The target is the DUF2845 domain-containing protein from Chitinivorax.

Target sequence: MLFWFMTTASCLAADITDTAADFRAMRQRHGHFDGGPWQPALDQWQGKKHQAMQKLARHVWQQRLGTAQVRQLMGEPDELIRPDMPMYSAQIQHSNWQGQPAGELWLYNWRGKHDRLVLAMGQGRVVATGWQNAWE

Starting minibinder sequence: MLSETAKEAVKLLRKGSGYDRAYDLIREESLTNPKIGEKLPSIMMKIIAKEKNALRELDKFVEEND

Predicted starting complex, target first:
Amino acid sequence: MLFWFMTTASCLAADITDTAADFRAMRQRHGHFDGGPWQPALDQWQGKKHQAMQKLARHVWQQRLGTAQVRQLMGEPDELIRPDMPMYSAQIQHSNWQGQPAGELWLYNWRGKHDRLVLAMGQGRVVATGWQNAWE
Amino acid sequence: MLSETAKEAVKLLRKGSGYDRAYDLIREESLTNPKIGEKLPSIMMKIIAKEKNALRELDKFVEEND
């Protein structure tokens, strides 16, 4: 069933592409933590934005994507922290990591600077993902 | 002695609101004032994460730098 395998692969690629487009659109809007009104899609635990970011985090880490690919999917990070910056060790210590963080940190806001996804870009590729304060 | 920027960040952290602004103040100050060091950023991250003794650590840090 050669067509089945190609169709399955195409559906998975389209799913992450749609998820990435949704995330990029949602991060341009202002929810409760960015001076706007409460919006369930943006602000709710397991809302559309939170779920999109979780899917993207798994994808970019599992595929060891490079900096250009991450930018293409997720846009520019909200904050970049290099290893020589004073905030670096605090960001490492206070994130819940999957993988072993190394290299510069790319921070993507879920809900302002209160709840953030962190990507560690070791040798120009995603080597770890972490969450700050996402449990609440 | 803490700078006015650092004092404002401490005030926000003690108040329990304005964490995005406190974060920005501490980040900016840490880049230009090594005396803030690594301690204040870590204490701030603990406060944002609602760790049990984080405010006591903040008070101790302020006292030590008074």

All structures here are computed, so every effect on binding is a prediction rather than a measurement.

The first variant changes binder aspartate 20 to glutamate, which seems to leave predicted affinity intact. Asp20, in helix 2, lies against the target's Gly112 and Lys113 and hydrogen-bonds to the Lys113 backbone. The longer glutamate keeps that bond and adds a salt bridge to the lysine, but it gives up Gly112 and sits near the like charge of target Asp34. The gains and losses may simply cancel. The starting design remains the reference, the best design so far, on which the next swap is made.

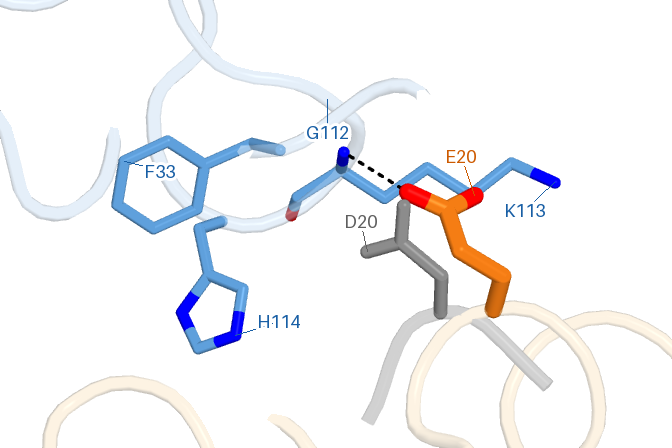
Binder aspartate 20 to glutamate, with the old side chain in gray, the new one in orange, and target Phe33, Gly112, Lys113 and His114 in blue. Each close-up shows one of several predicted models, with close polar atoms joined by dashes; the description keeps to bonds found in a majority of the models.

Swapping methionine 45 to phenylalanine, in binder helix 3, is predicted to make a more potent binder than the reference. The methionine touches the target's His94 and Gln132. The phenyl ring keeps both and also reaches Met87, Ala90 and Gln91 along the target helix. A broad, rigid ring probably covers this surface better than a thin, flexible chain, enough to outweigh the loss of a hydrogen bond from binder Tyr23 to target Gln91. Phe45 is carried forward.

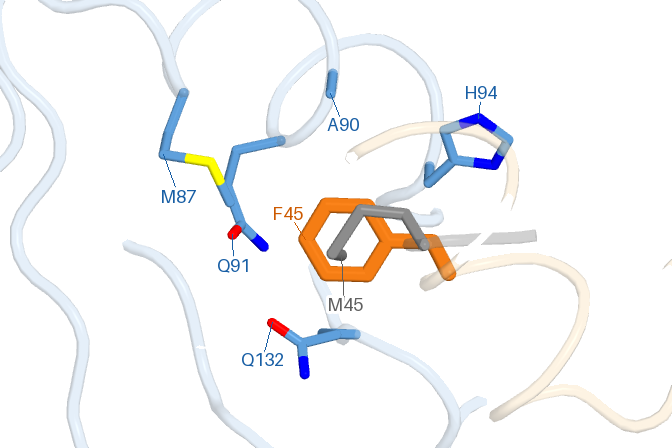
Binder methionine 45 to phenylalanine, with target Met87, Ala90, Gln91, His94 and Gln132.

Relative to the new reference, methionine 44 to leucine strengthens the modeled association. This helix 3 position only grazes target Met87 with either side chain, so the contacts do not explain the gain. Leucine might steady the helix or the binder's own packing, but that is conjecture. The reference now carries both Leu44 and Phe45.

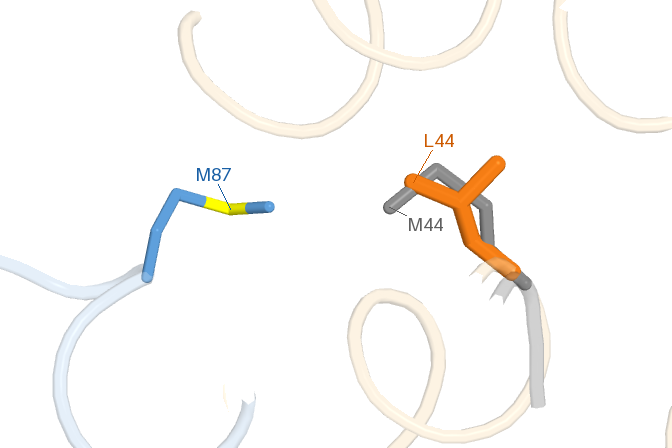
Binder methionine 44 to leucine, beside target Met87.

Setting alanine 49 to glutamate against the reference gives the reference a large advantage in predicted binding. Ala49, in binder helix 3, makes only glancing contact with the target loop at Asn133, Ala134 and Trp135. The glutamate settles against Asn133, as do binder Ile48 and Lys52, while Ile48 leaves target Ala134. I suspect that a larger, charged group with no positive partner on the target fits poorly here, and that a new hydrogen bond from Lys52 to the Asn133 backbone cannot compensate.

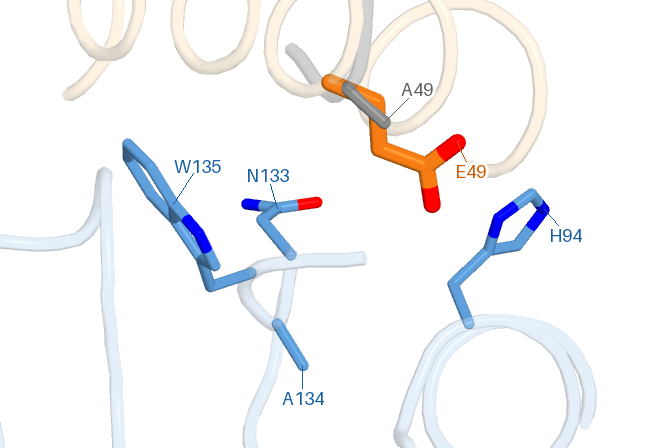
Binder alanine 49 to glutamate, with target His94, Asn133, Ala134 and Trp135.

In binder helix 2, tyrosine 19 to arginine seems to diminish predicted affinity. The tyrosine rests against target His114, whereas the arginine leaves it to form a salt bridge with target Glu136. Binder Tyr23 also gains some packing against target Arg116. An ion pair made by a flexible side chain competes with water, and here it is probably worth less than the aromatic contact it replaces. Tyr19 stays.

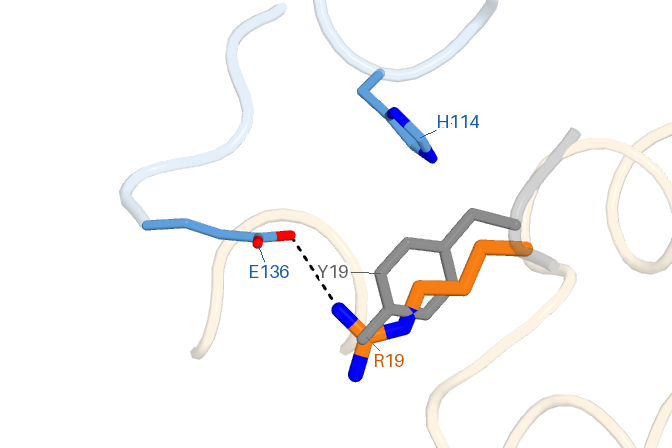
Binder tyrosine 19 to arginine, with target His114 and Glu136.

Changing aspartate 24 to isoleucine, also in helix 2, is expected to leave the binder far less potent than the reference. Asp24 forms a salt bridge with target Lys113, and isoleucine can lean on that lysine but cannot answer its charge. Elsewhere, binder Tyr23 regains its hydrogen bond to target Gln91 and binder Ser42 nestles against target His94, while binder Ile48 loses target Ala134. The missing ion pair is the likeliest cause, and the aspartate is kept.

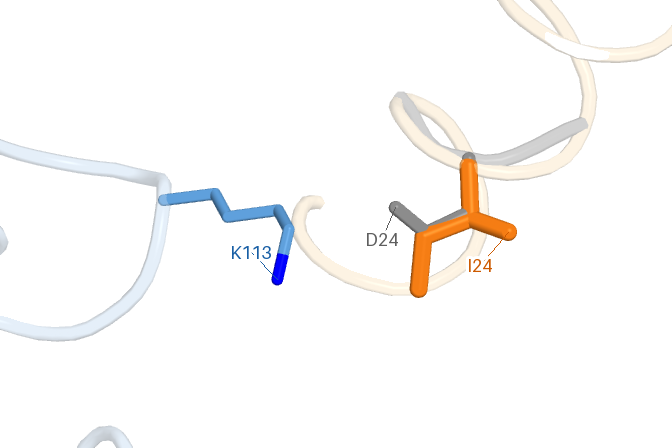
Binder aspartate 24 to isoleucine, beside target Lys113.

Compared with the reference, lysine 50 to methionine greatly weakens the computed association. Lys50 sits in a binder loop and lies against target Trp135, while the methionine finds no lasting partner. Binder Ile48 again loses target Ala134. New contacts do appear, a salt bridge from binder Lys52 to target Asp115 and packing between binder Arg56 and target Trp45, but they do not rescue the variant. Lysine can offer an indole ring both an aliphatic stem and a positive charge, which may be why it suits this spot.

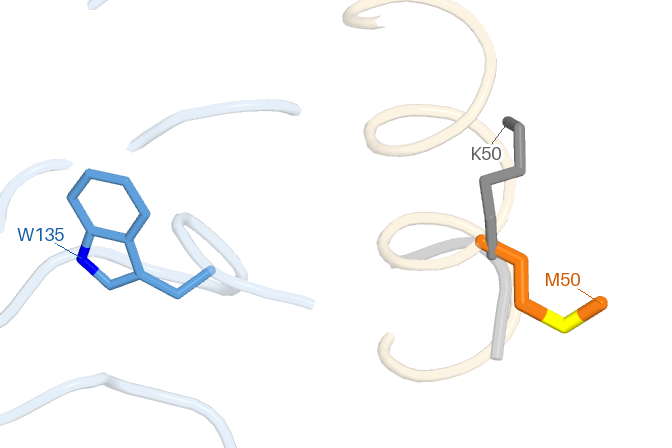
Binder lysine 50 to methionine, beside target Trp135.

For proline 41 to phenylalanine versus the reference, predicted binding favors the reference. Pro41, in binder helix 3, touches target Met87, and the phenylalanine extends that contact to Pro86. Its neighbors pay for this: binder Tyr23 loses Met87, binder Leu31 loses Pro86, and binder Ser42 loses its hydrogen bond to target His94. The ring appears to crowd a patch that is already well occupied, so the proline remains.

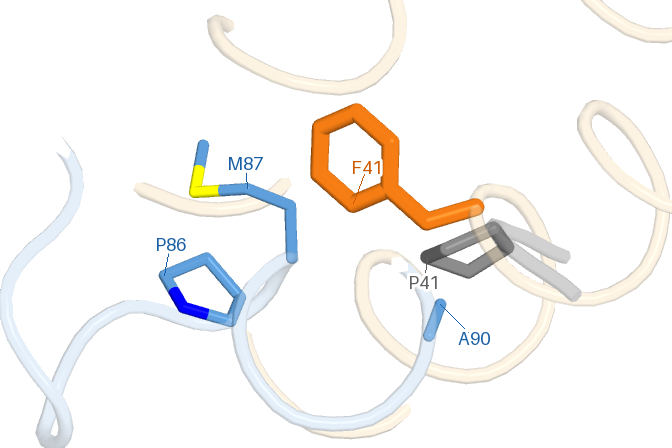
Binder proline 41 to phenylalanine, with target Pro86, Met87 and Ala90.

Back in binder helix 2, aspartate 24 to histidine appears to cut modeled affinity sharply. The salt bridge to target Lys113 goes, and the histidine makes no persistent contact in its place. Binder Asp20 also slips off target Gly112, and binder Ile48 off target Ala134. Since a hydrophobic replacement and a polar, largely neutral one both fare badly, the negative charge is probably what matters. The reference keeps Asp24.

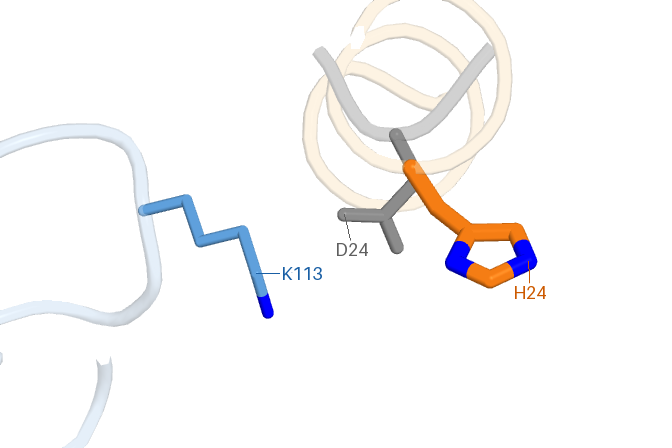
Binder aspartate 24 to histidine, beside target Lys113.

Swapping phenylalanine 45 to tyrosine is predicted to render the binder much less potent than the reference. The ring still meets target Ala90, Gln91, His94 and Gln132, and it gains a hydrogen bond to Gln91 and a contact with Asn133, but it lets go of Met87. Binder Ile48, Lys52 and Arg56 change partners just as they do in the Met50 variant. Accommodating the hydroxyl may displace the ring, and stripping water from that group may cost more than the new bond repays. Phe45 stays.

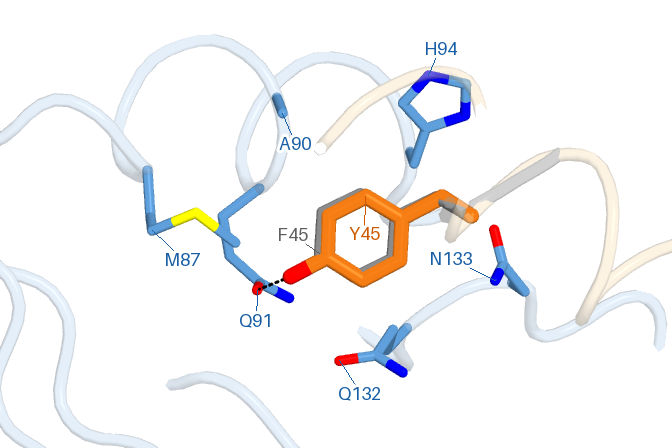
Binder phenylalanine 45 to tyrosine, with target Met87, Ala90, Gln91, His94, Gln132 and Asn133.

Relative to the reference, tyrosine 23 to tryptophan weakens the predicted association. Tyr23, in binder helix 2, hydrogen-bonds to target Glu79 and Arg116 while fitting among Glu79, Met87 and Lys113. Tryptophan keeps the bond to Glu79 and spreads onto target Ile81, Gln91 and Arg116, but no longer hydrogen-bonds to the arginine. Although binder Arg27 and Pro34 gain contacts, binder Leu31, Phe45 and Ile48 lose target Pro86, Met87 and Ala134, respectively. The extra bulk seems to come at the expense of a precise fit, and the swap is dropped.

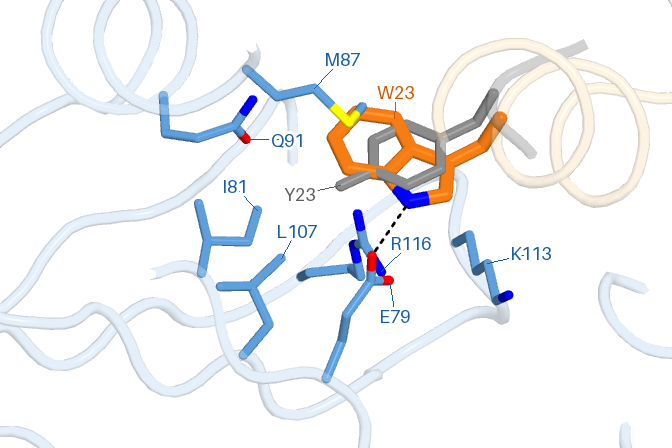
Binder tyrosine 23 to tryptophan, with target residues including Glu79, Ile81, Met87, Gln91, Lys113 and Arg116.

Leucine 31 to tyrosine against the reference is a tie in computed binding. From binder helix 2, either side chain rests on target Pro86, and the larger ring finds nothing new. A modest nonpolar surface may be all that this contact needs. The reference retains Leu31.

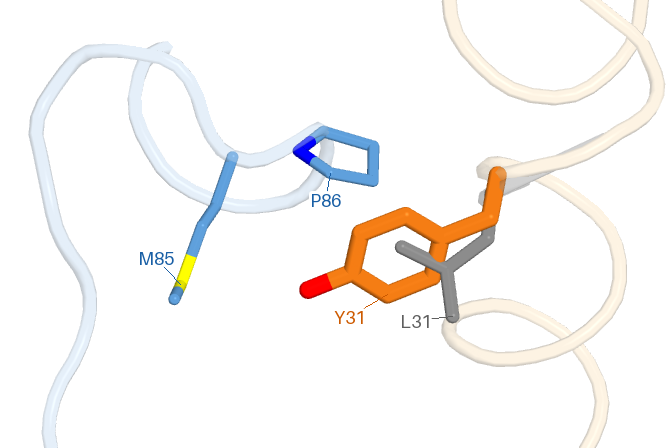
Binder leucine 31 to tyrosine, with target Met85 and Pro86.

Changing binder phenylalanine 45 to valine seems to lower predicted affinity a great deal. Valine still touches target His94 and Gln132 but falls short of Met87, Ala90 and Gln91, the very residues gained when phenylalanine replaces methionine. Its branched side chain is also less comfortable in a helix. Taken together, the variants here suggest a need for both reach and a nonpolar ring, and Phe45 is retained.

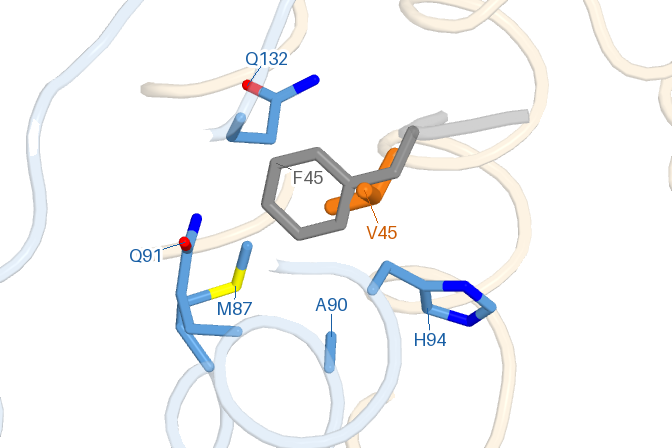
Binder phenylalanine 45 to valine, with target Met87, Ala90, Gln91, His94 and Gln132.

Arginine 27 to tryptophan, in helix 2, is expected to make the binder less potent than the reference. The arginine pairs with target Glu79 and lies alongside Met87. Tryptophan keeps Met87 and adds target Ile81, Met85 and Pro86, but forfeits the salt bridge. The wider hydrophobic contact apparently does not make up for the lost charge pairing, so Arg27 stays.

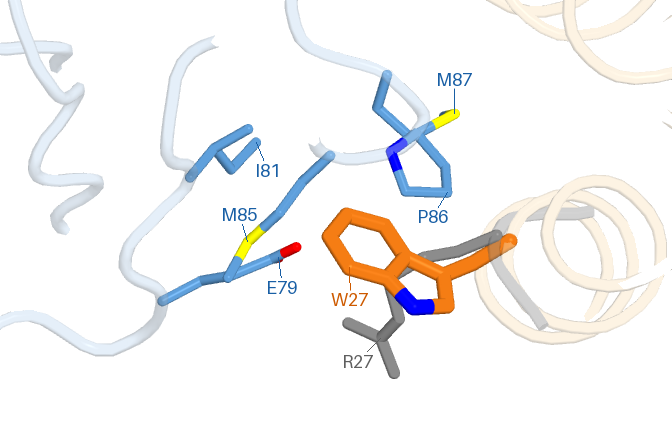
Binder arginine 27 to tryptophan, with target Glu79, Ile81, Met85, Pro86 and Met87.

Compared with the reference, binder tyrosine 23 to phenylalanine severely weakens the modeled association. The ring still sits against target Glu79, Met87 and Lys113, and only the hydrogen bonds to Glu79 and Arg116 disappear. This is a clean comparison, and it points to the hydroxyl as a major contributor. It also fits the milder loss with tryptophan, which can still bond to Glu79. Tyr23 is kept.

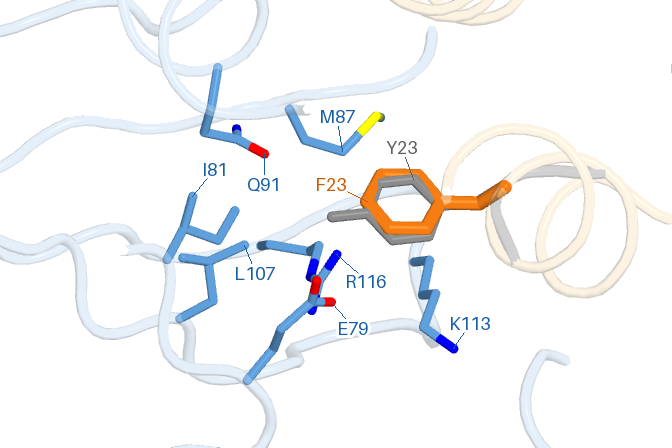
Binder tyrosine 23 to phenylalanine, with target residues including Glu79, Met87, Lys113 and Arg116.

With isoleucine 26 to methionine set against the reference, predicted binding strongly favors the reference. Ile26, in binder helix 2, only brushes target Met87, and the methionine holds no stable contact with the target. Binder Phe45, however, loses its own contact with Met87. The direct contacts hardly account for so large an effect, but Ile26 may help hold the binder's helices in register. The swap is not kept.

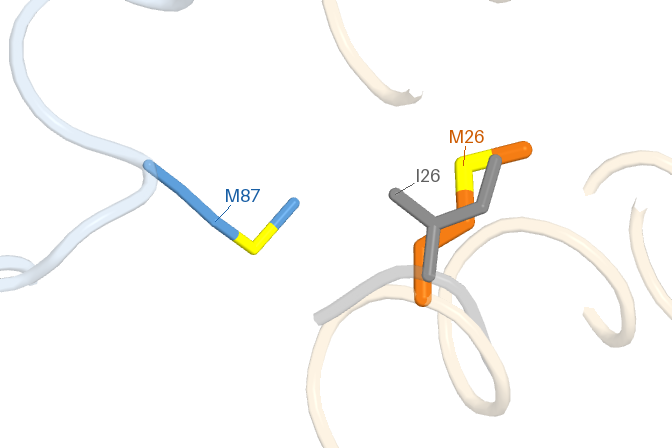
Binder isoleucine 26 to methionine, beside target Met87.

The best design overall carries methionine 44 to leucine and methionine 45 to phenylalanine. It is predicted to bind far better than the starting design, and its interface is modeled with confidence.

Final sequence: MLSETAKEAVKLLRKGSGYDRAYDLIREESLTNPKIGEKLPSILFKIIAKEKNALRELDKFVEEND

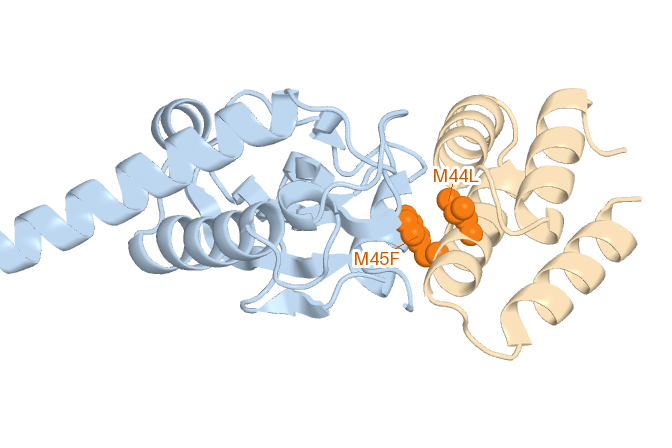
The whole final complex, with the target in pale blue, the binder in pale orange, and binder Leu44 and Phe45 as orange spheres.

Against this target, the predictions favor a binder with specific polar partners on helix 2 and close packing on helix 3. Helix 2 does best with Tyr23, whose hydroxyl links target Glu79 and Arg116, flanked by a negative Asp24 for target Lys113, a positive Arg27 for target Glu79 and an aromatic Tyr19 for target His114. On helix 3, the favored anchor is the plain phenyl ring of Phe45, spanning the target from Met87 to His94 and Gln132, with compact residues at binder positions 41 and 49. Just beyond it, Lys50 is preferred against target Trp135. Binder Leu44 and Ile26 are each favored over methionine despite little direct contact, while position 20 tolerates glutamate and position 31 tolerates tyrosine. The predictions argue against removing the helix 2 salt bridges or the Tyr23 hydroxyl, shrinking or hydroxylating Phe45, and adding bulk that wins new contacts by displacing those of its neighbors.